The target is NAD(P) transhydrogenase subunit beta.

Target sequence: MLIKIDETLAKQVCDELHIDETDEELATVTALLNGSQAIIDDSIELAIYPDIVDNPLYTRAIITLCQSLYYDRNLATGQPKAVILMVDHLNSICLAKEADTDGSK

Starting antibody Fv, numbered sequentially along each chain: VH: QVQLVQSGAEVKKPGASVKVSCKASGYTFIFYRIEWVRQAPRQGLEWMGEIFTFTGLTRLNQKFKDRVTMTRDTSTSTVYMELSSLRSEDTAVYYCARGNKLIRLAYWGQGTLVTVSS VL: DIVMTQTPLSLSVTPGQPASISCRSSQSLLVSYGRNLLYWYLHKPGQPPQLLIYEGSNRFSGVPDRFSGSGSGTDFTLKISRVEAEDVGVYYCMQVVERPFTFGGGTKVEIK

Predicted structure:
Amino acid sequence: MLIKIDETLAKQVCDELHIDETDEELATVTALLNGSQAIIDDSIELAIYPDIVDNPLYTRAIITLCQSLYYDRNLATGQPKAVILMVDHLNSICLAKEADTDGSK
Amino acid sequence: QVQLVQSGAEVKKPGASVKVSCKASGYTFIFYRIEWVRQAPRQGLEWMGEIFTFTGLTRLNQKFKDRVTMTRDTSTSTVYMELSSLRSEDTAVYYCARGNKLIRLAYWGQGTLVTVSS
Amino acid sequence: DIVMTQTPLSLSVTPGQPASISCRSSQSLLVSYGRNLLYWYLHKPGQPPQLLIYEGSNRFSGVPDRFSGSGSGTDFTLKISRVEAEDVGVYYCMQVVERPFTFGGGTKVEIK
């Protein structure tokens, strides 16, 4: 089940960043969360392994990317390494499941 | 409007390399991976691999693993596919394509003819 | 690799008559939530391939309703209820269950 970006998640991001939950900040964070979700969703295998979104690292990757973009809109310091590691871990879980089902057809 | 515009046709000798470009427009480049498919004359379609435009990571058809390199340049919204050690059987039209998270290979570039001949 | 077998290899159709193309996979294409990860493409001469059907039966945006897909597991069918001149080309099925993604050998459709 795909995660929906909502006000609760935007408030969580604001809380983690220690920023005020003004209408302007919530709108900014919501936009960054939507973009971050698009990037993370494309980086994993949702069509084949849709249940990977239940892994806590899925939501954490979205939040972490959003937080990186909040302070660095252009990622001028490079791609967030923590996000890449989380995506790699999610994909290694999918590869392990793929190997387990190989030949079970 | 999603557009994928590829570089022009190439003629190469066996043993050479070719680098085909695919410039994306009309959408946010890093939101969507790009895939490459080729078709030799009078043959079927063959998936070559994909590049994740955000990370730059690739997943390649093992048939081409040692000979294909895929890269991207986010500043120009362009992906590149380079095929080395060309053989006559590599003569084909090469396509880049984009999908979305649930639909694969929905939007295609115009194709790039690569001819490998002595 | 998953092998995709299409029949027939070619099909000559009188305009306005139906056409039916079969695709069989060497492994089930059925995944979670009842989805079949099977696609249909039309490749017209001088144009890139165009997506017709995704996930077995869903028409892609802009595809006429005379195209329909059916089937599940290993056996899939593309039907064209009334073939028109613009439908001429080579039809391909494709699976996206596992890499490498693989295509059927193609079915050439032409007008009598």
């Amino acid at each position: 089940m795909l995660i929906k970006i909502d006000e609760t998640l935007a408030k969580q991001v604001c809380d983690e960043l220690h920023i005020d939950e003004t209408d302007e900040e919530l709108a900014t964070v919501t936009a960054l969360l939507n973009g971050s979700q698009a990037i993370i969703d494309d980086s994993i295998e949702l069509a084949i392994y849709p249940d990977i979104v239940d892994n806590p690292l899925y939501t954490r990757a979205i939040i972490t990317l959003c937080q990186s973009l909040y302070y660095d809109r252009n990622l001028a310091t490079g791609q967030p390494k923590a996000v890449i590691l989380m995506v790699d871990h999610l994909n290694s879980i999918c590869l392990a499941k793929e190997a387990d089902t190989d030949g079970s057809k | 409007q999603v557009q994928l515009v590829q570089s022009g046709a190439e003629v190469k000798k066996p043993g050479a390399s070719v680098k085909v470009s695919c410039k994306a427009s009309g959408y946010t480049f890093i939101f969507y991976r790009i895939e490459w498919v080729r078709q030799a004359p009078r043959q079927g379609l063959e998936w070559m691999g994909e590049i994740f435009t955000f990370t730059g990571l690739t997943r390649l058809n093992q048939k081409f693993k040692d000979r294909v390199t895929m890269t991207r340049d986010t500043s120009t919204s362009t992906v590149y596919m380079e095929l080395s050690s060309l053989r006559s059987e590599d003569t084909a039209v090469y396509y880049c394509a984009r999908g979305n998270k649930l639909i694969r290979l929905a939007y295609w570039g115009q194709g790039t003819l690569v001819t490998v001949s002595s | 690799d998953i092998v995709m077998t299409q029949t027939p290899l070619s099909l000559s159709v009188t305009p306005g008559q139906p056409a039916s193309i079969s695709c069989r996979s060497s492994q089930s294409l059925l995944v979670s939530y009842g989805r079949n990860l099977l696609y249909w493409y039309l490749h017209k001469p001088g144009q890139p391939p165009q997506l017709l059907i995704y996930e077995g039966s869903n028409r892609f945006s802009g595809v006429p309703d005379r195209f329909s897909g059916s089937g599940s597991g290993t056996d899939f069918t593309l039907k064209i209820s009334r073939v028109e001149a613009e439908d001429v080309g080579v039809y391909y099925c494709m699976q996206v269950v596992e890499r490498p993604f693989t295509f059927g050998g193609g079915t050439k459709v032409e007008i009598k």

Every structure and binding effect described here comes from computation, not measurement.

The first mutant is light-chain E98W, in CDR-L3, where the original glutamate sits near another negative charge, the target's own Glu98. Predicted affinity holds steady, so the starting design remains the reference. The tryptophan rests against target Glu98 and Asp102, but these contacts and the removal of the charge apparently bring no net benefit.

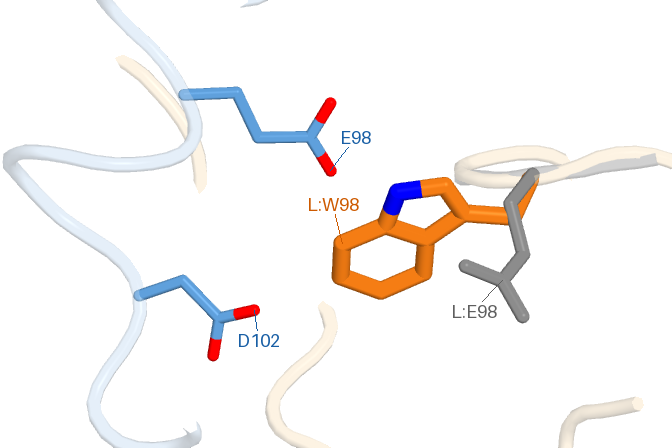
Light-chain E98W near target Glu98 and Asp102, with the old binder overlaid on the new pose, the old side chain gray, the new one orange and target residues blue. In every panel, a dashed line is a polar contact in that particular model; the description keeps to bonds found in a majority of the models.

Heavy-chain Y32N replaces a CDR-H1 tyrosine that only grazes target Asp42. The result is a large predicted loss. No reliable bound structure emerges, and so faint a contact does not explain why.

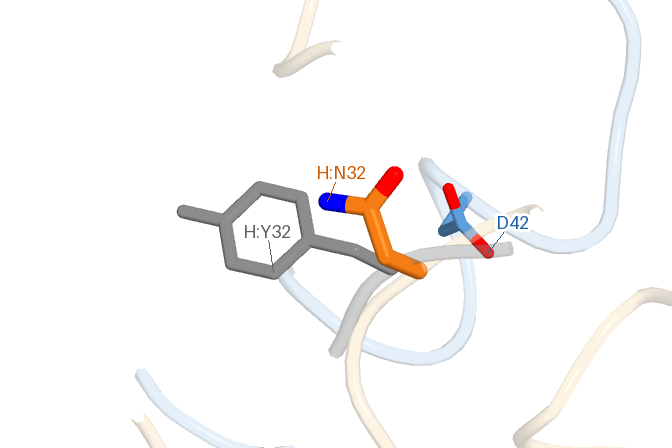
Heavy-chain Y32N beside target Asp42, overlaid on the reference pose.

In CDR-H2, heavy-chain T55H changes a threonine that brushes target Gln79. The mutation is predicted to be harmless but no improvement, and it is not kept. Histidine only skims target Ser43 and Gln79, which suggests that neither side chain contributes much.

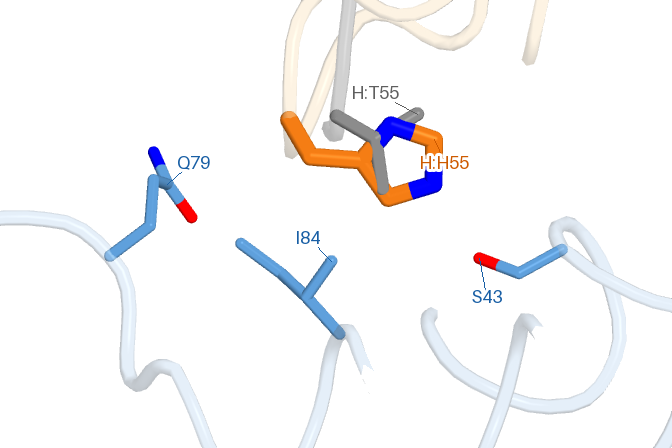
Heavy-chain T55H with target Ser43, Gln79 and Ile84.

Light-chain R35K swaps out a CDR-L1 arginine that hydrogen-bonds to the backbone of target Ala47. Computed binding is essentially unchanged, and arginine stays. Lysine makes no lasting target contact, so the hydrogen bond seems dispensable, at least while the positive charge remains.

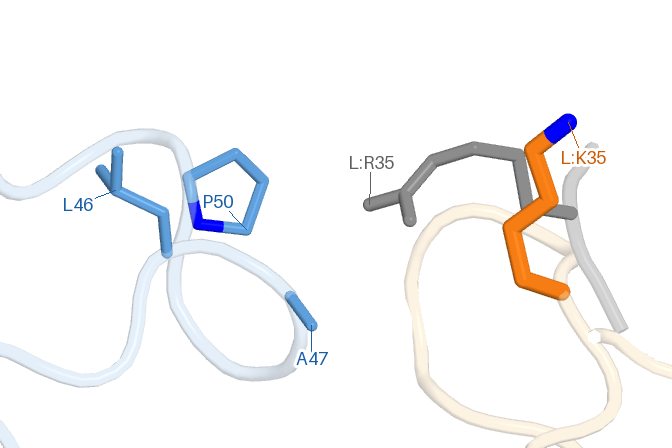
Light-chain R35K near target Leu46, Ala47 and Pro50.

Heavy-chain K101L puts leucine in place of a CDR-H3 lysine that lies against target Asp41. Predicted affinity falls sharply. The mutant cannot be placed on the target with confidence, perhaps because the acidic aspartate favors a positive neighbor over a hydrophobic one.

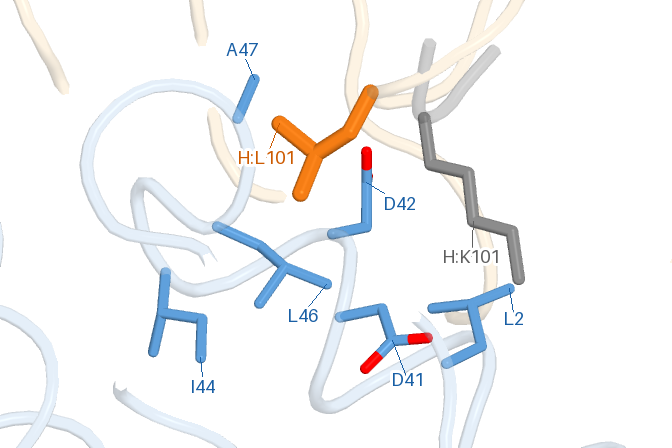
Heavy-chain K101L among target residues including Leu2, Asp41 and Asp42.

Heavy-chain Y32K returns to the tyrosine at the edge of target Asp42. Predicted binding is much weaker, and the complex has no dependable arrangement. A positive charge might be expected to suit the aspartate, but it does not seem to replace what tyrosine provides.

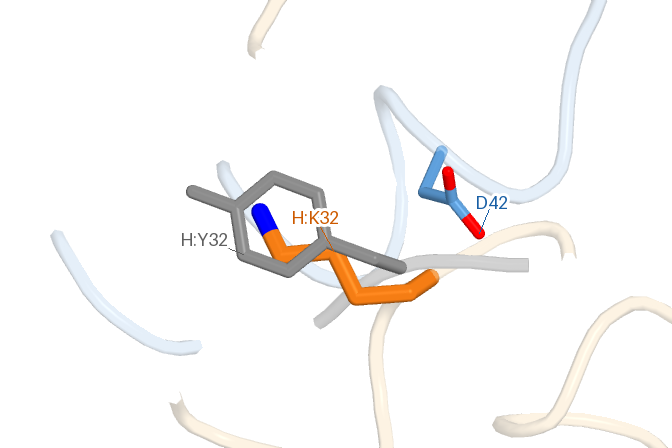
Heavy-chain Y32K beside target Asp42, superimposed on the reference pose.

Light-chain E98Q turns the glutamate near target Glu98 into its neutral amide. This is a predicted gain, and the mutant becomes the reference. Glutamine hydrogen-bonds to the backbone of target Ala99 and contacts target Asp100. Next door, light-chain Arg99 gains a salt bridge to target Glu98, while heavy-chain Arg59 meets target Leu95. Tryptophan also removed the repulsion, so the benefit probably depends on glutamine's smaller, polar side chain as well.

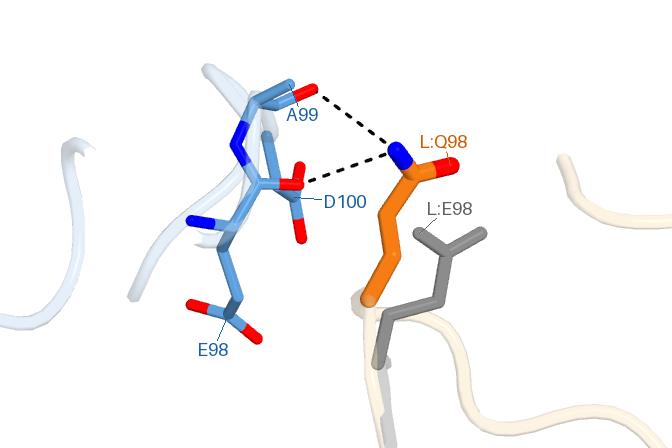
Light-chain E98Q with target Glu98, Ala99 and Asp100.

On this background, heavy-chain Y32L substitutes leucine for the tyrosine that brushes target Asp42. Computed binding goes down steeply, leaving the bound structure uncertain. With polar, charged and aliphatic replacements all faring alike, the aromatic ring may be supporting the antibody's own loops.

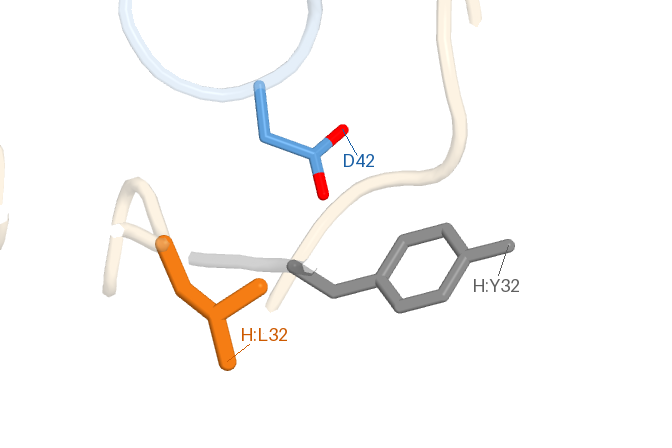
Heavy-chain Y32L next to target Asp42.

Heavy-chain K101S shortens the lysine that, in the current reference, touches target Leu2 and forms a salt bridge with target Asp41. The mutation is predicted to be very harmful. Serine's backbone hydrogen-bonds to target Asp42, but the salt bridge is gone. Contacts shift elsewhere too: heavy-chain Phe54 loses target Leu75 and its hydrogen bond to target Gln79. As with leucine, the missing positive charge is a likely cause.

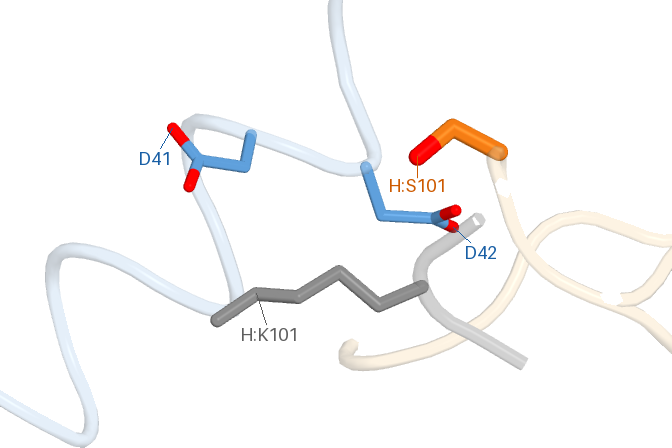
Heavy-chain K101S near target Asp41 and Asp42, with the old binder overlaid on the new pose.

Light-chain S32I enlarges a CDR-L1 serine in glancing contact with target Ile48 and Pro50. Predicted affinity hardly moves, and the reference stands. Isoleucine settles against target Pro50, but this extra hydrophobic contact seems to add little.

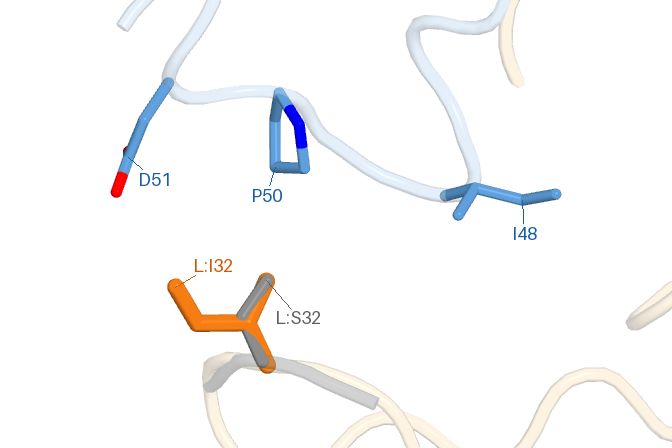
Light-chain S32I with target Ile48, Pro50 and Asp51.

Light-chain R35F replaces the arginine that bonds to the backbone of target Ala47 and now also leans on target Pro50. A large predicted loss follows, with no convincing model of the complex. Since lysine was tolerated without the hydrogen bond, the trouble is probably the exchange of a flexible, positive side chain for a rigid, nonpolar ring.

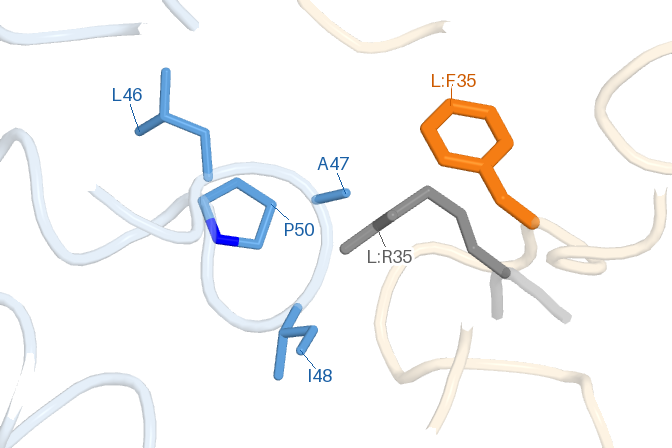
Light-chain R35F near target Leu46, Ala47, Ile48 and Pro50.

Heavy-chain F54N alters a CDR-H2 phenylalanine nestled among target Ile39, Leu65, Leu75 and Gln79, with its backbone hydrogen-bonded to that glutamine. Predicted binding is far weaker. The mutant finds no well-defined position on the target, plausibly because a small polar amide cannot cover this largely hydrophobic patch.

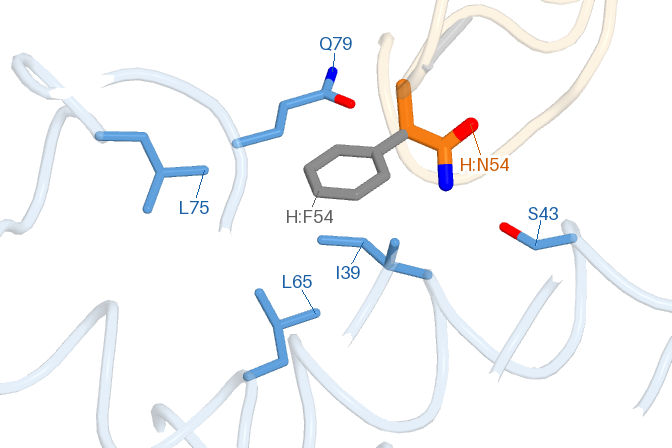
Heavy-chain F54N overlaid on the reference pose, among target residues including Ile39, Leu65, Leu75 and Gln79.

In the same loop, heavy-chain L57I changes a leucine that has no consistent contact with the target. Computed binding stays level, so leucine is retained. Isoleucine just reaches target Asp88, and such a conservative swap at the rim presumably matters little.

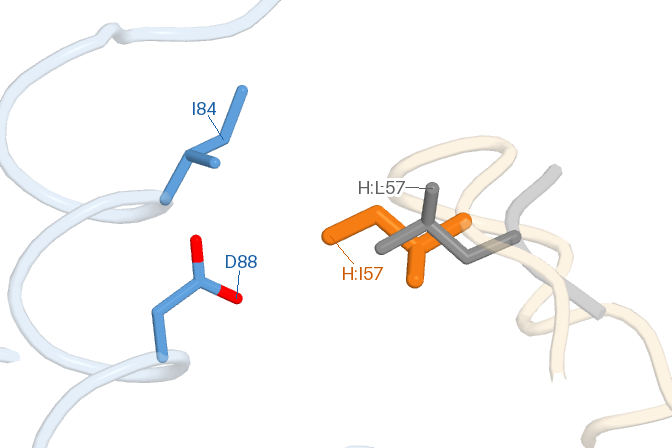
Heavy-chain L57I with target Ile84 and Asp88.

Heavy-chain F54L puts an aliphatic side chain where the ring meets target Ile39, Leu65, Leu75 and Gln79. Predicted affinity falls a long way, and no trustworthy bound structure results. Hydrophobicity alone appears insufficient here: the patch likely needs phenylalanine's size and flat shape.

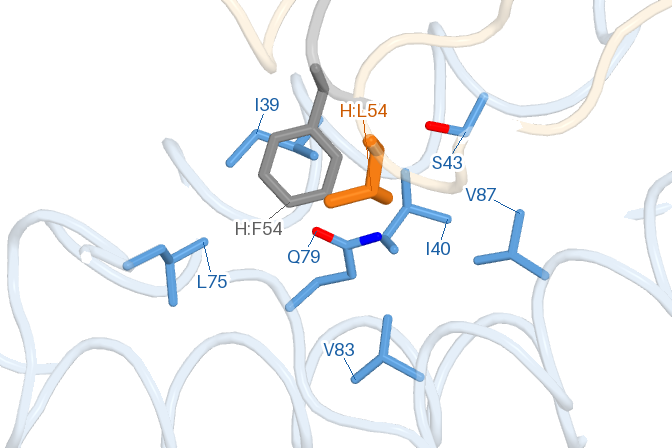
Heavy-chain F54L among target residues including Ile39, Leu75 and Gln79.

Heavy-chain R104Y exchanges a CDR-H3 arginine that forms a salt bridge with target Glu45. Predicted binding is much stronger, and this mutant, which retains light-chain E98Q, becomes the reference. Tyrosine hydrogen-bonds to target Glu45 and lies against target Ala47. Heavy-chain Arg33 gains close contact with target Asp42, although heavy-chain Ile30 and Arg59 let go of target Ile39 and Leu95, respectively. Other antibody arginines already pair with target Glu45, so a ring offering both a hydrogen bond and a packing surface may be worth more than another charge.

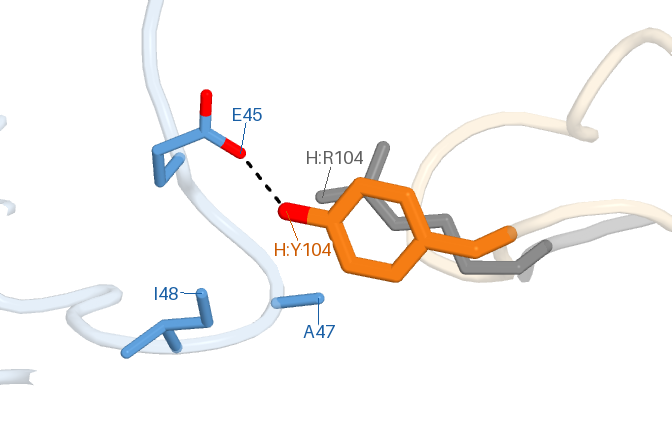
Heavy-chain R104Y with target Glu45, Ala47 and Ile48.

Heavy-chain F52Y adds a hydroxyl to a CDR-H2 phenylalanine resting on target Ser43. The mutation is predicted to be harmful and is not kept. Tyrosine preserves that contact and adds a hydrogen bond to target Glu45, so the contacts alone do not explain the loss. One possibility is that burying the hydroxyl beside an already crowded glutamate costs more than the bond returns.

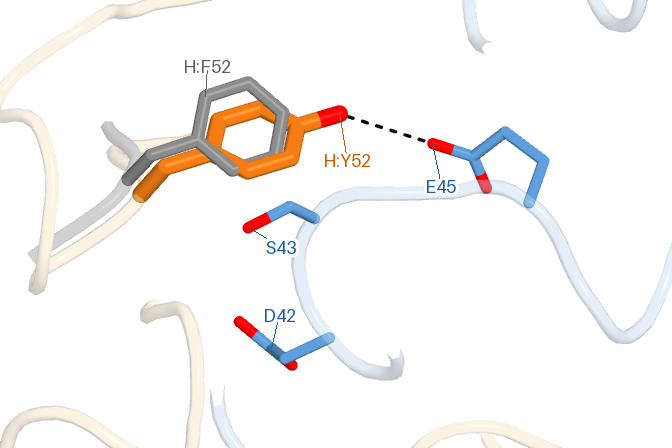
Heavy-chain F52Y near target Asp42, Ser43 and Glu45.

The best design of the series is light-chain E98Q + heavy-chain R104Y. Its predicted binding is far stronger than that of the starting antibody, and its interface is modelled with confidence.

Final sequence: VH: QVQLVQSGAEVKKPGASVKVSCKASGYTFIFYRIEWVRQAPRQGLEWMGEIFTFTGLTRLNQKFKDRVTMTRDTSTSTVYMELSSLRSEDTAVYYCARGNKLIYLAYWGQGTLVTVSS VL: DIVMTQTPLSLSVTPGQPASISCRSSQSLLVSYGRNLLYWYLHKPGQPPQLLIYEGSNRFSGVPDRFSGSGSGTDFTLKISRVEAEDVGVYYCMQVVQRPFTFGGGTKVEIK

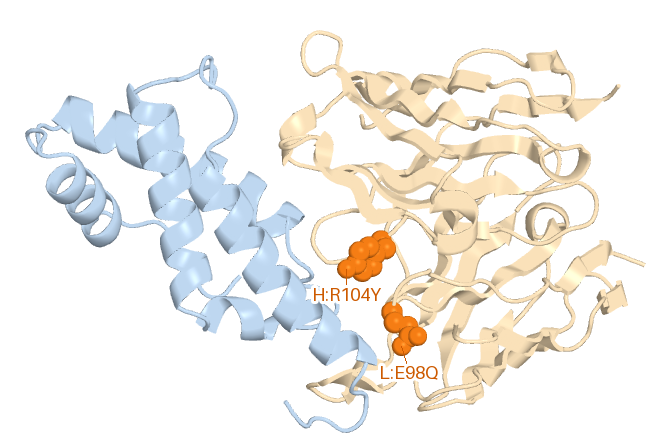
The whole final complex, with the target pale blue, the antibody pale orange and the side chains of light-chain E98Q + heavy-chain R104Y as orange spheres.

The predictions favor a binder that matches both the hydrophobic and the acidic parts of this site. On the hydrophobic side, heavy-chain Phe54 sets an aromatic ring against target Ile39, Leu65 and Leu75, and neither leucine nor asparagine can stand in for it. Heavy-chain Phe31, which was not varied, covers the target helix at Gly35, Ala38 and Ile39.

Along the target's acidic stretch from Asp41 to Glu45, the models favor mostly positive partners. Lysine is preferred at heavy-chain 101, while heavy-chain Arg33 and Arg59 and light-chain Arg99, all left unchanged, supply salt bridges. Heavy-chain 104 does better with tyrosine, which combines a hydrogen bond with packing. Near target Glu98, light-chain 98 prefers neutral, polar glutamine, and light-chain 35 accepts either arginine or lysine.

The changes to avoid are shrinking heavy-chain Phe54, removing the charge of heavy-chain Lys101, taking the ring from heavy-chain Tyr32, putting phenylalanine at light-chain 35 and adding a hydroxyl to heavy-chain Phe52. Heavy-chain 55 and 57 and light-chain 32 tolerate the substitutions tried but gain nothing from them. In these predictions, a residue that hardly touches the target can still be hard to replace, and an extra hydrogen bond does not guarantee stronger binding.